The binder covers a largely helical surface of FliS, a flagellar secretion chaperone from Clostridia, where leucine, alanine and aromatic side chains lie among charged and polar neighbours. The binder itself is a 65-residue miniprotein with three helices. Nothing here has been assayed: every structure and every change in binding is a computed prediction.

Target sequence: MNNSYRAYMQSQVMTAPKEKLVIMMYDGILRFARGAKEACLRNDIEEANRNLIKAQSIVGELMGSLNFEAGDIAKSLFLLYDYMHRRLIEANVKKDPEIIEEVCGMAAELKEAWQQSLKALKEAPTEADAGG

Starting binder sequence: MDKERLDNIFSGAFKILDIASRYTGIDVKKEKKRLKKMYKYYMSLEDITDDELRYLAFFLLAIGT

Computed backbone of the complex, before any changes:
């Protein structure tokens, strides 16, 4: 059981750093959702539509990129992204800045969680165990 | 020791489960139990490489290839 996780991880070849791509996607959601909120507040319906569609597209890309080999976490992320996607659609129908702000909060929290995990990859002040 | 690095990886994954539960109302107890088993396993290892930590972080965050 436990060795299967390690063996699976070692068999996955990561040829490019993907950590920045996910952060950029969350930043994109935040950028377009905030732009849509501003447009809603000034009654610029066409600009609100354009920004919300872009935010929806990024959430859809996150859903489509999920690795369901990760099991239960992928299912939880899928449901969360599906909720975000549905809220963005509703925000666009209603031009409701409060729904947009809810999604902004979600994207910001997700970005922070990813950044917490990625600290392990960026901070390597400890040398490898050269003494062993 | 890689204890702090493992803590960072798993803390992010636990936060994601909490976020999902809070916003959607789904029960994440099964997922948390599995995550705790993985954490205990990796904490028992002595020689985790940087590549293994990278793959683990991507796996727990369900990143596709």

Each mutant is compared with the best design so far, called the parent sequence. The first edit, T24A, replaces a threonine in binder helix 1 that rests against target Leu80 and Tyr83. If it goes ahead, the parent sequence is predicted to be outperformed, so the edit is kept. Ala24 touches only Tyr83, while binder Ile26 takes up the contact with Leu80. This mostly nonpolar patch probably prefers a side chain without a hydroxyl group.

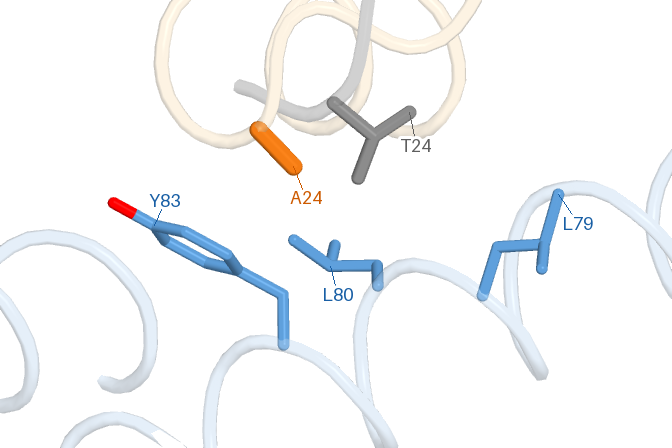
T24A beside target Leu79, Leu80 and Tyr83, with the old side chain gray, the new one orange and target residues blue. Each close-up shows one of several predicted models, with close polar atoms joined by dashes; some don't hold up in repeat predictions, and the text doesn't count them.

L61F changes a helix 3 leucine lying against target Trp114 and Ser117. The mutant is predicted to engage the target more strongly, and becomes the parent sequence. Phe61 meets target Ala113 and Trp114, and binder Phe58 now reaches Trp114 too, suggesting that aromatic rings cluster favorably around the tryptophan.

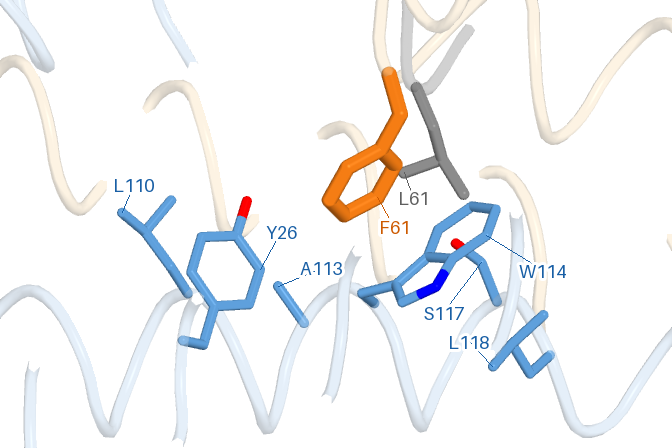
L61F among target Tyr26, Ala113, Trp114 and Ser117.

The next mutant combines E31K and L60V. Glu31, in binder helix 2, touches target Asp72 and hydrogen-bonds to Ser76, while binder Leu60 grazes target Ile73. Set against the parent sequence, it is a far weaker binder in the prediction, and is dropped. Lys31 keeps both neighbours but loses the hydrogen bond, and Val60 remains peripheral. The lost bond may matter, although the two edits cannot be separated.

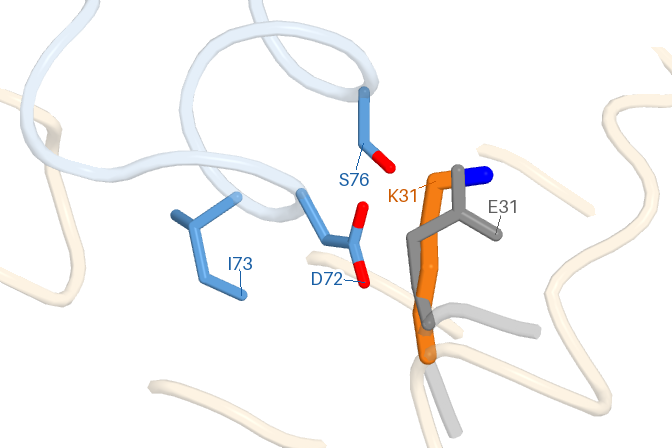
E31K near target Asp72, Ile73 and Ser76.

I16V and G64K come together. Ile16, in binder helix 1, lightly brushes target Leu77, Leu80, Leu110 and Ala113, and the binder's loop residue Gly64 hydrogen-bonds through its backbone to target Lys18. With both in place, the target is expected to be engaged better, and both pass into the parent sequence. Val16 settles against Leu77 and Leu110, while Lys64 keeps the backbone bond and adds contacts with target Ser65, Leu66 and Asn67. Either the snugger fit or the wider coverage could be responsible.

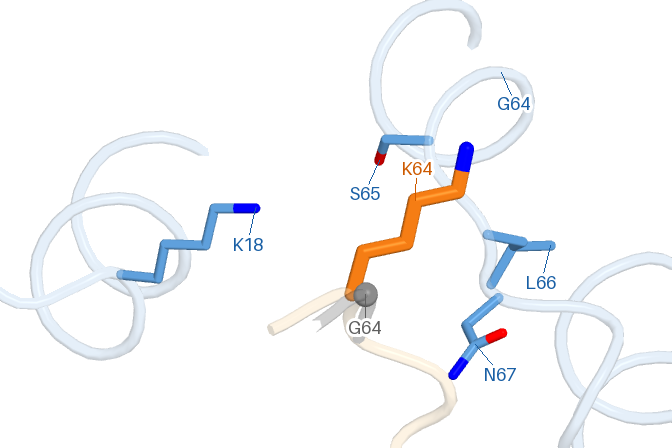
Binder edit G64K beside target Lys18, Ser65, Leu66 and Asn67.

R54A is paired with A62V. Arg54, in binder helix 3, forms a salt bridge with target Glu19 and leans on Leu121. The binder's loop residue Ala62 touches target Ala74 and shares a backbone hydrogen bond with Asn67. Following these edits, the binder is predicted to hold the target far less tightly, so neither is kept. Ala54 loses the salt bridge, and Val62 presses into a site lined by target Leu66, Ala70, Ile73 and Leu77. Lost charge pairing and crowding may both contribute.

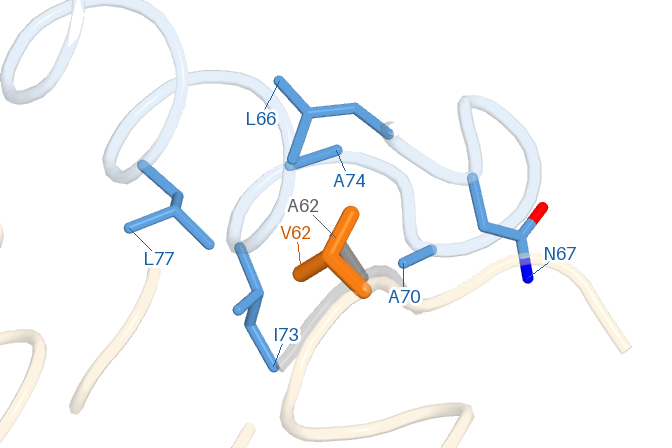
A62V among target Leu66, Asn67, Ala70, Ile73, Ala74 and Leu77.

K64E reverses the charge of the binder lysine lying along target Ser65, Leu66 and Asn67. If it goes ahead, the parent sequence is expected to be roughly matched, so lysine stays. Glu64 retains the Asn67 contact and the backbone bond to target Lys18, implying that the sign of the charge matters little here.

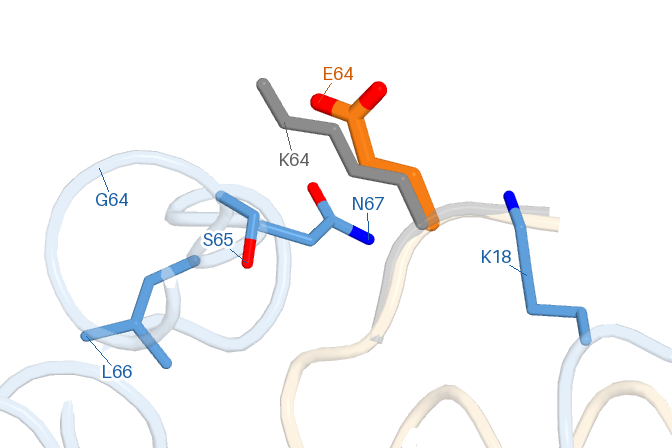
K64E beside target Lys18, Ser65, Leu66 and Asn67.

I19R replaces a helix 1 isoleucine nestled against target Leu80, Glu109 and Leu110. As modelled, this mutant engages the target far less strongly than the parent sequence, and is discarded. Arg19 gains a salt bridge with Glu109 but leaves both leucines. The ion pair apparently cannot repay the lost hydrophobic packing.

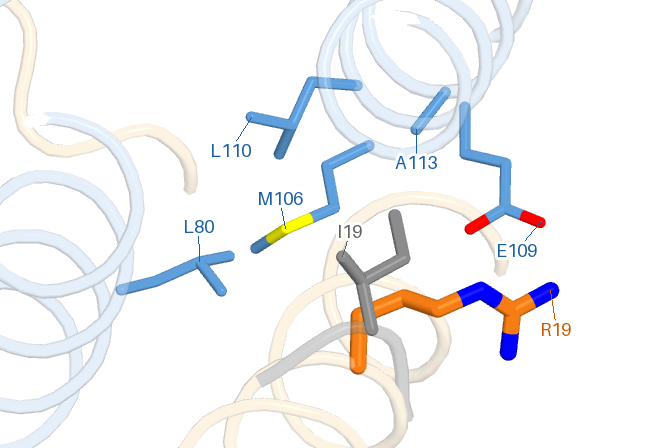
I19R near target Leu80, Glu109 and Leu110.

A24R and F59M alter binder Ala24, which touches target Tyr83, and Phe59 of binder helix 3, which covers target Glu69 and Ala70. Set against the parent sequence, the mutant is a weaker predicted binder and is not retained. Arg24 still meets Tyr83 but lies close to target Arg86, and Met59 keeps only Ala70. Charge repulsion, loss of the ring or both could explain the result.

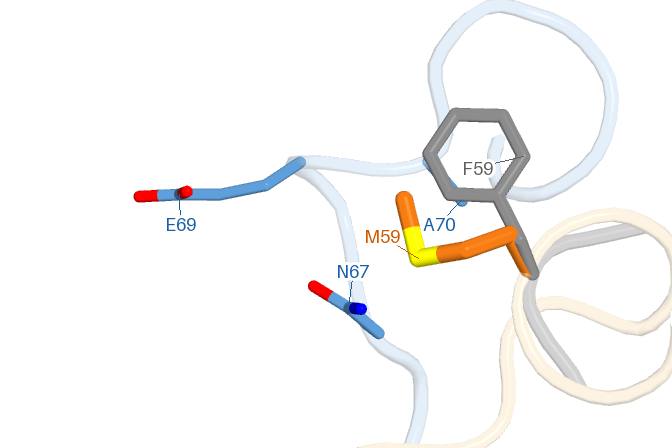
F59M beside target Asn67, Glu69 and Ala70.

F59Y adds a hydroxyl to that same ring over target Glu69 and Ala70. With it in place, the target is predicted to be engaged about as well as before, so phenylalanine stays. Tyr59 touches Ala70 and hydrogen-bonds to the Glu69 backbone, perhaps merely replacing a bond to water.

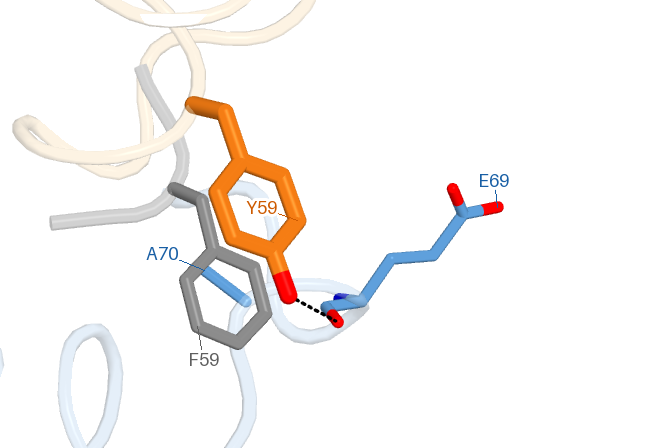
F59Y beside target Glu69 and Ala70.

I9F and F61W enlarge two binder residues: Ile9 of helix 1, which touches target Ala120, and Phe61, which lies on target Ala113 and Trp114. Following these edits, computed binding is far less tight, and the parent sequence stands. Phe9 shifts its packing to target Ser117, while Trp61 keeps its partners and hydrogen-bonds to that serine. Binder Asn8, Ala57 and Phe59 all lose contacts, so extra bulk at either site may unseat the helices.

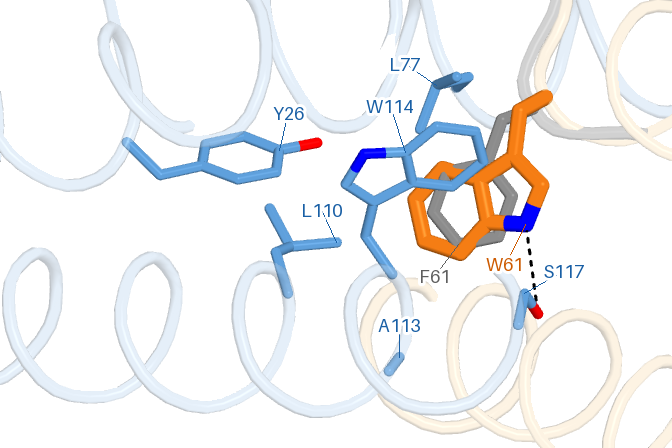
F61W among target Tyr26, Ala113, Trp114 and Ser117.

N8Y accompanies I63V. Asn8, in binder helix 1, hydrogen-bonds to target Gln116 and touches Lys119, while the binder's loop residue Ile63 contacts target Val22 and Trp114. If both go ahead, the parent sequence is predicted to be about equalled, and neither is adopted. Tyr8 spreads over target Gln116, Lys119 and Ala120 without the hydrogen bond, and Val63 keeps only Val22. Gains and losses may cancel.

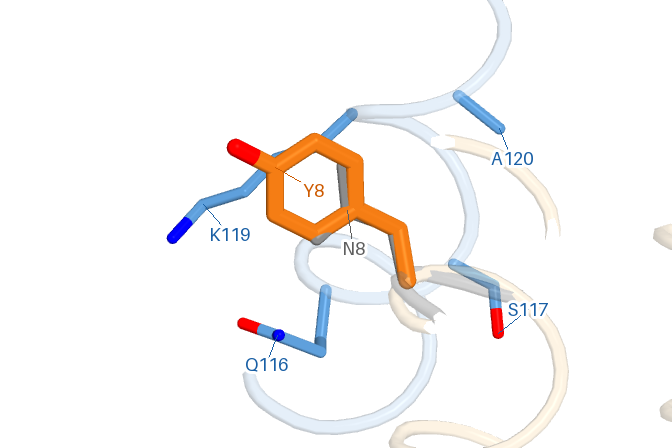
N8Y near target Gln116, Lys119 and Ala120.

G12Y puts a ring on helix 1 where glycine only skims target Ala113, Gln116 and Ser117. The mutant is expected to engage the target less strongly, so glycine remains. Tyr12 lies against Gln116 and Ser117, but binder Asn8 loses its hold on target Gln116 and Lys119. Glycine probably lets this helix approach closely.

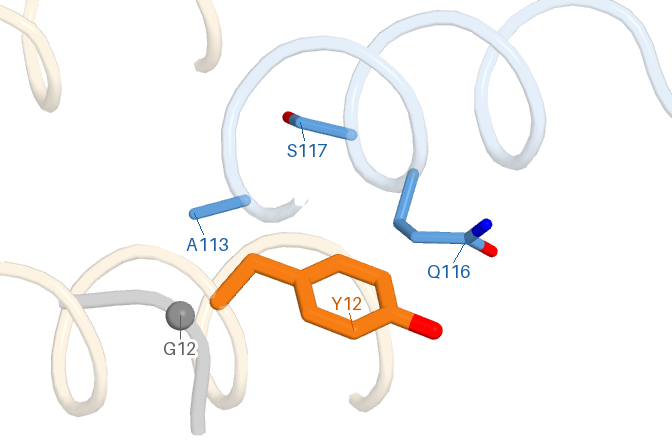
G12Y facing target Ala113, Gln116 and Ser117.

I26M changes a binder loop residue resting on target Leu79 and Leu80. Set against the parent sequence, the mutant is a roughly equivalent binder in the prediction, and is left aside. Met26 keeps both leucines and adds target Ser76, while binder Glu31 loses packing against that serine and target Asp72. The exchange appears to be even.

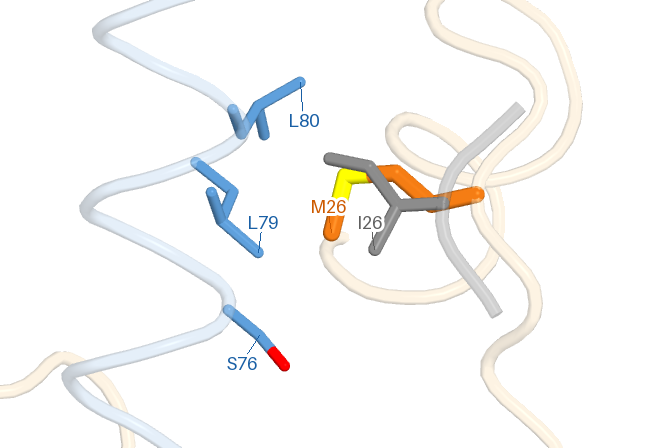
I26M beside target Ser76, Leu79 and Leu80.

R22Y replaces the helix 1 arginine that forms a salt bridge with target Glu109. With tyrosine in place, the target is expected to be engaged about as well, and the parent sequence is unchanged. Tyr22 finds no lasting contact, which suggests that the bridge contributes little, as is common for ion pairs exposed to water.

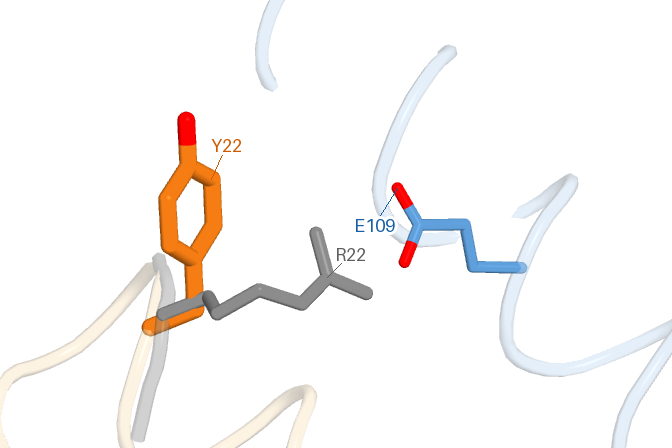
R22Y near target Glu109.

Y23W enlarges a helix 1 ring that spans target Glu102, Gly105, Met106 and Glu109, hydrogen-bonding to the last. Following the edit, the binder is predicted to bind about as tightly, so tyrosine stays. Trp23 reproduces those contacts, though a backbone bond to target Tyr83 is lost. Either aromatic hydrogen-bond donor seems to serve.

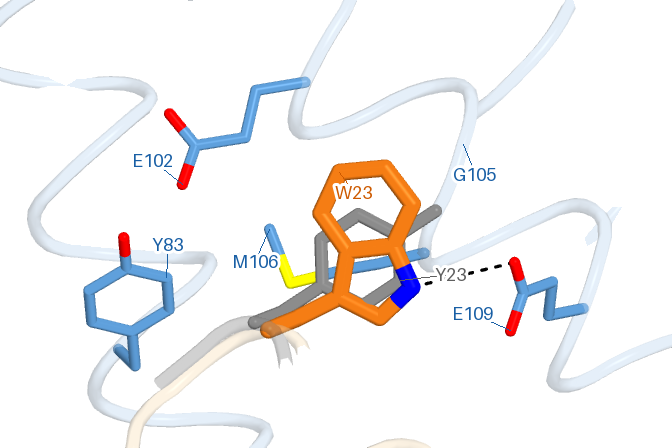
Y23W among target Tyr83, Glu102, Gly105, Met106 and Glu109.

A62V now appears alone, at the binder alanine beside target Asn67 and Ala74. If it goes ahead, the parent sequence is predicted to be the better binder, so alanine is retained. Val62 adds contacts with target Leu66, Ile73 and Leu77, but these probably reflect crowding. The loss was larger when R54A came with it, which suggests that binder Arg54 also matters.

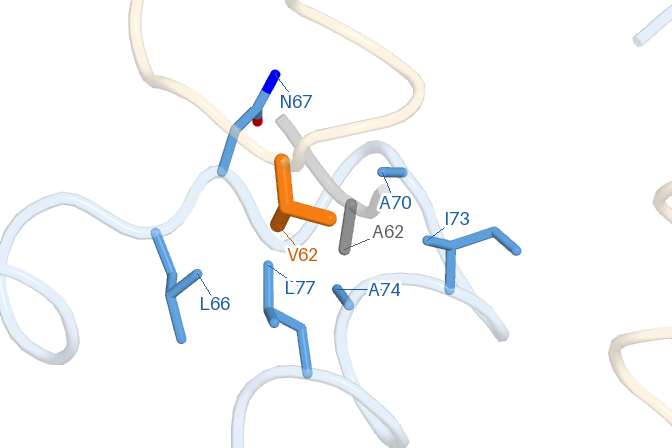
A62V among target Leu66, Asn67, Ile73, Ala74 and Leu77.

I19L moves a branch in the binder side chain that meets target Leu80, Glu109 and Leu110. The mutant is computed to engage the target less strongly, and is dropped. Leu19 keeps these partners, but binder Val16 loses target Leu110 and binder Ala20 loses target Leu80. Isoleucine's shape appears to help its neighbours pack.

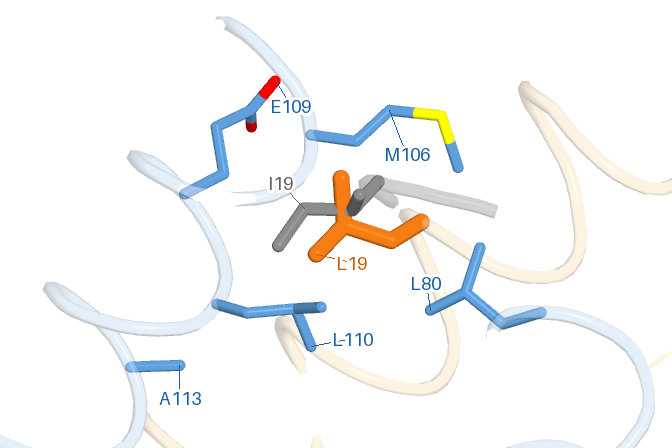
I19L near target Leu80, Glu109 and Leu110.

A24V enlarges the binder alanine against target Tyr83. Set against the parent sequence, the mutant is predicted to be about equivalent, so alanine stays. Val24 still touches Tyr83, although binder Tyr23, Ile26 and Glu31 lose contacts. Valine is close to threonine in size, so the earlier benefit of T24A probably comes from removing polarity more than bulk.

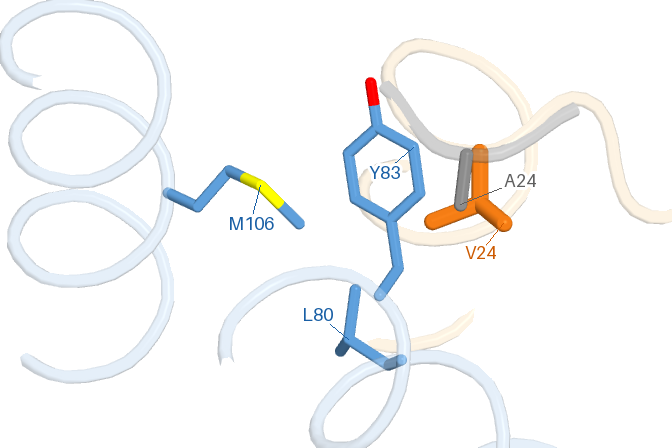
A24V beside target Leu80, Tyr83 and Met106.

The best design carries I16V, T24A, L61F and G64K. It is predicted to bind far better than the starting sequence, and its interface is modelled with confidence.

Final binder sequence: MDKERLDNIFSGAFKVLDIASRYAGIDVKKEKKRLKKMYKYYMSLEDITDDELRYLAFFLFAIKT

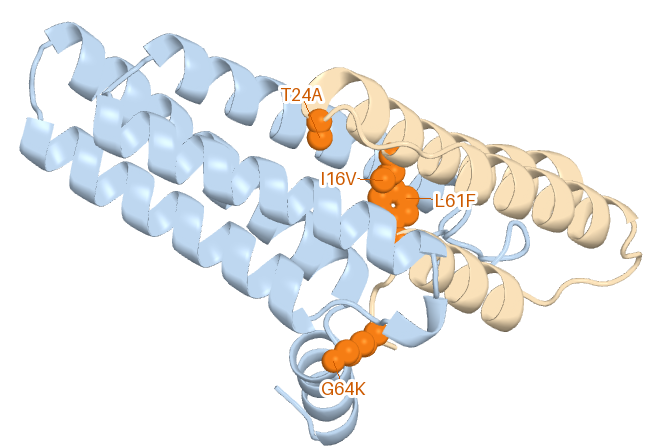
The final complex, with the target pale blue, the binder pale orange and side chains that differ from the start as orange spheres.

The predictions favor closely fitted nonpolar side chains on two patches of FliS. Around target Leu77, Leu80, Tyr83 and Leu110, the binder does best with isoleucine at 19 and alanine or valine at 24, alongside Val16 and tyrosine or tryptophan at 23. Around target Trp114, phenylalanine is favored at binder position 61. Binder Gly12 and Ala62 are best left small, and Arg54 is probably worth keeping opposite target Glu19. Binder positions 22, 26 and 64 tolerate the alternatives tried singly, and 59 accepts tyrosine.

The predictions disfavor arginine or leucine at binder position 19, and the pairs E31K with L60V, A24R with F59M, and I9F with F61W. On this surface, an added contact or salt bridge seems to be worth less than the packing it disturbs.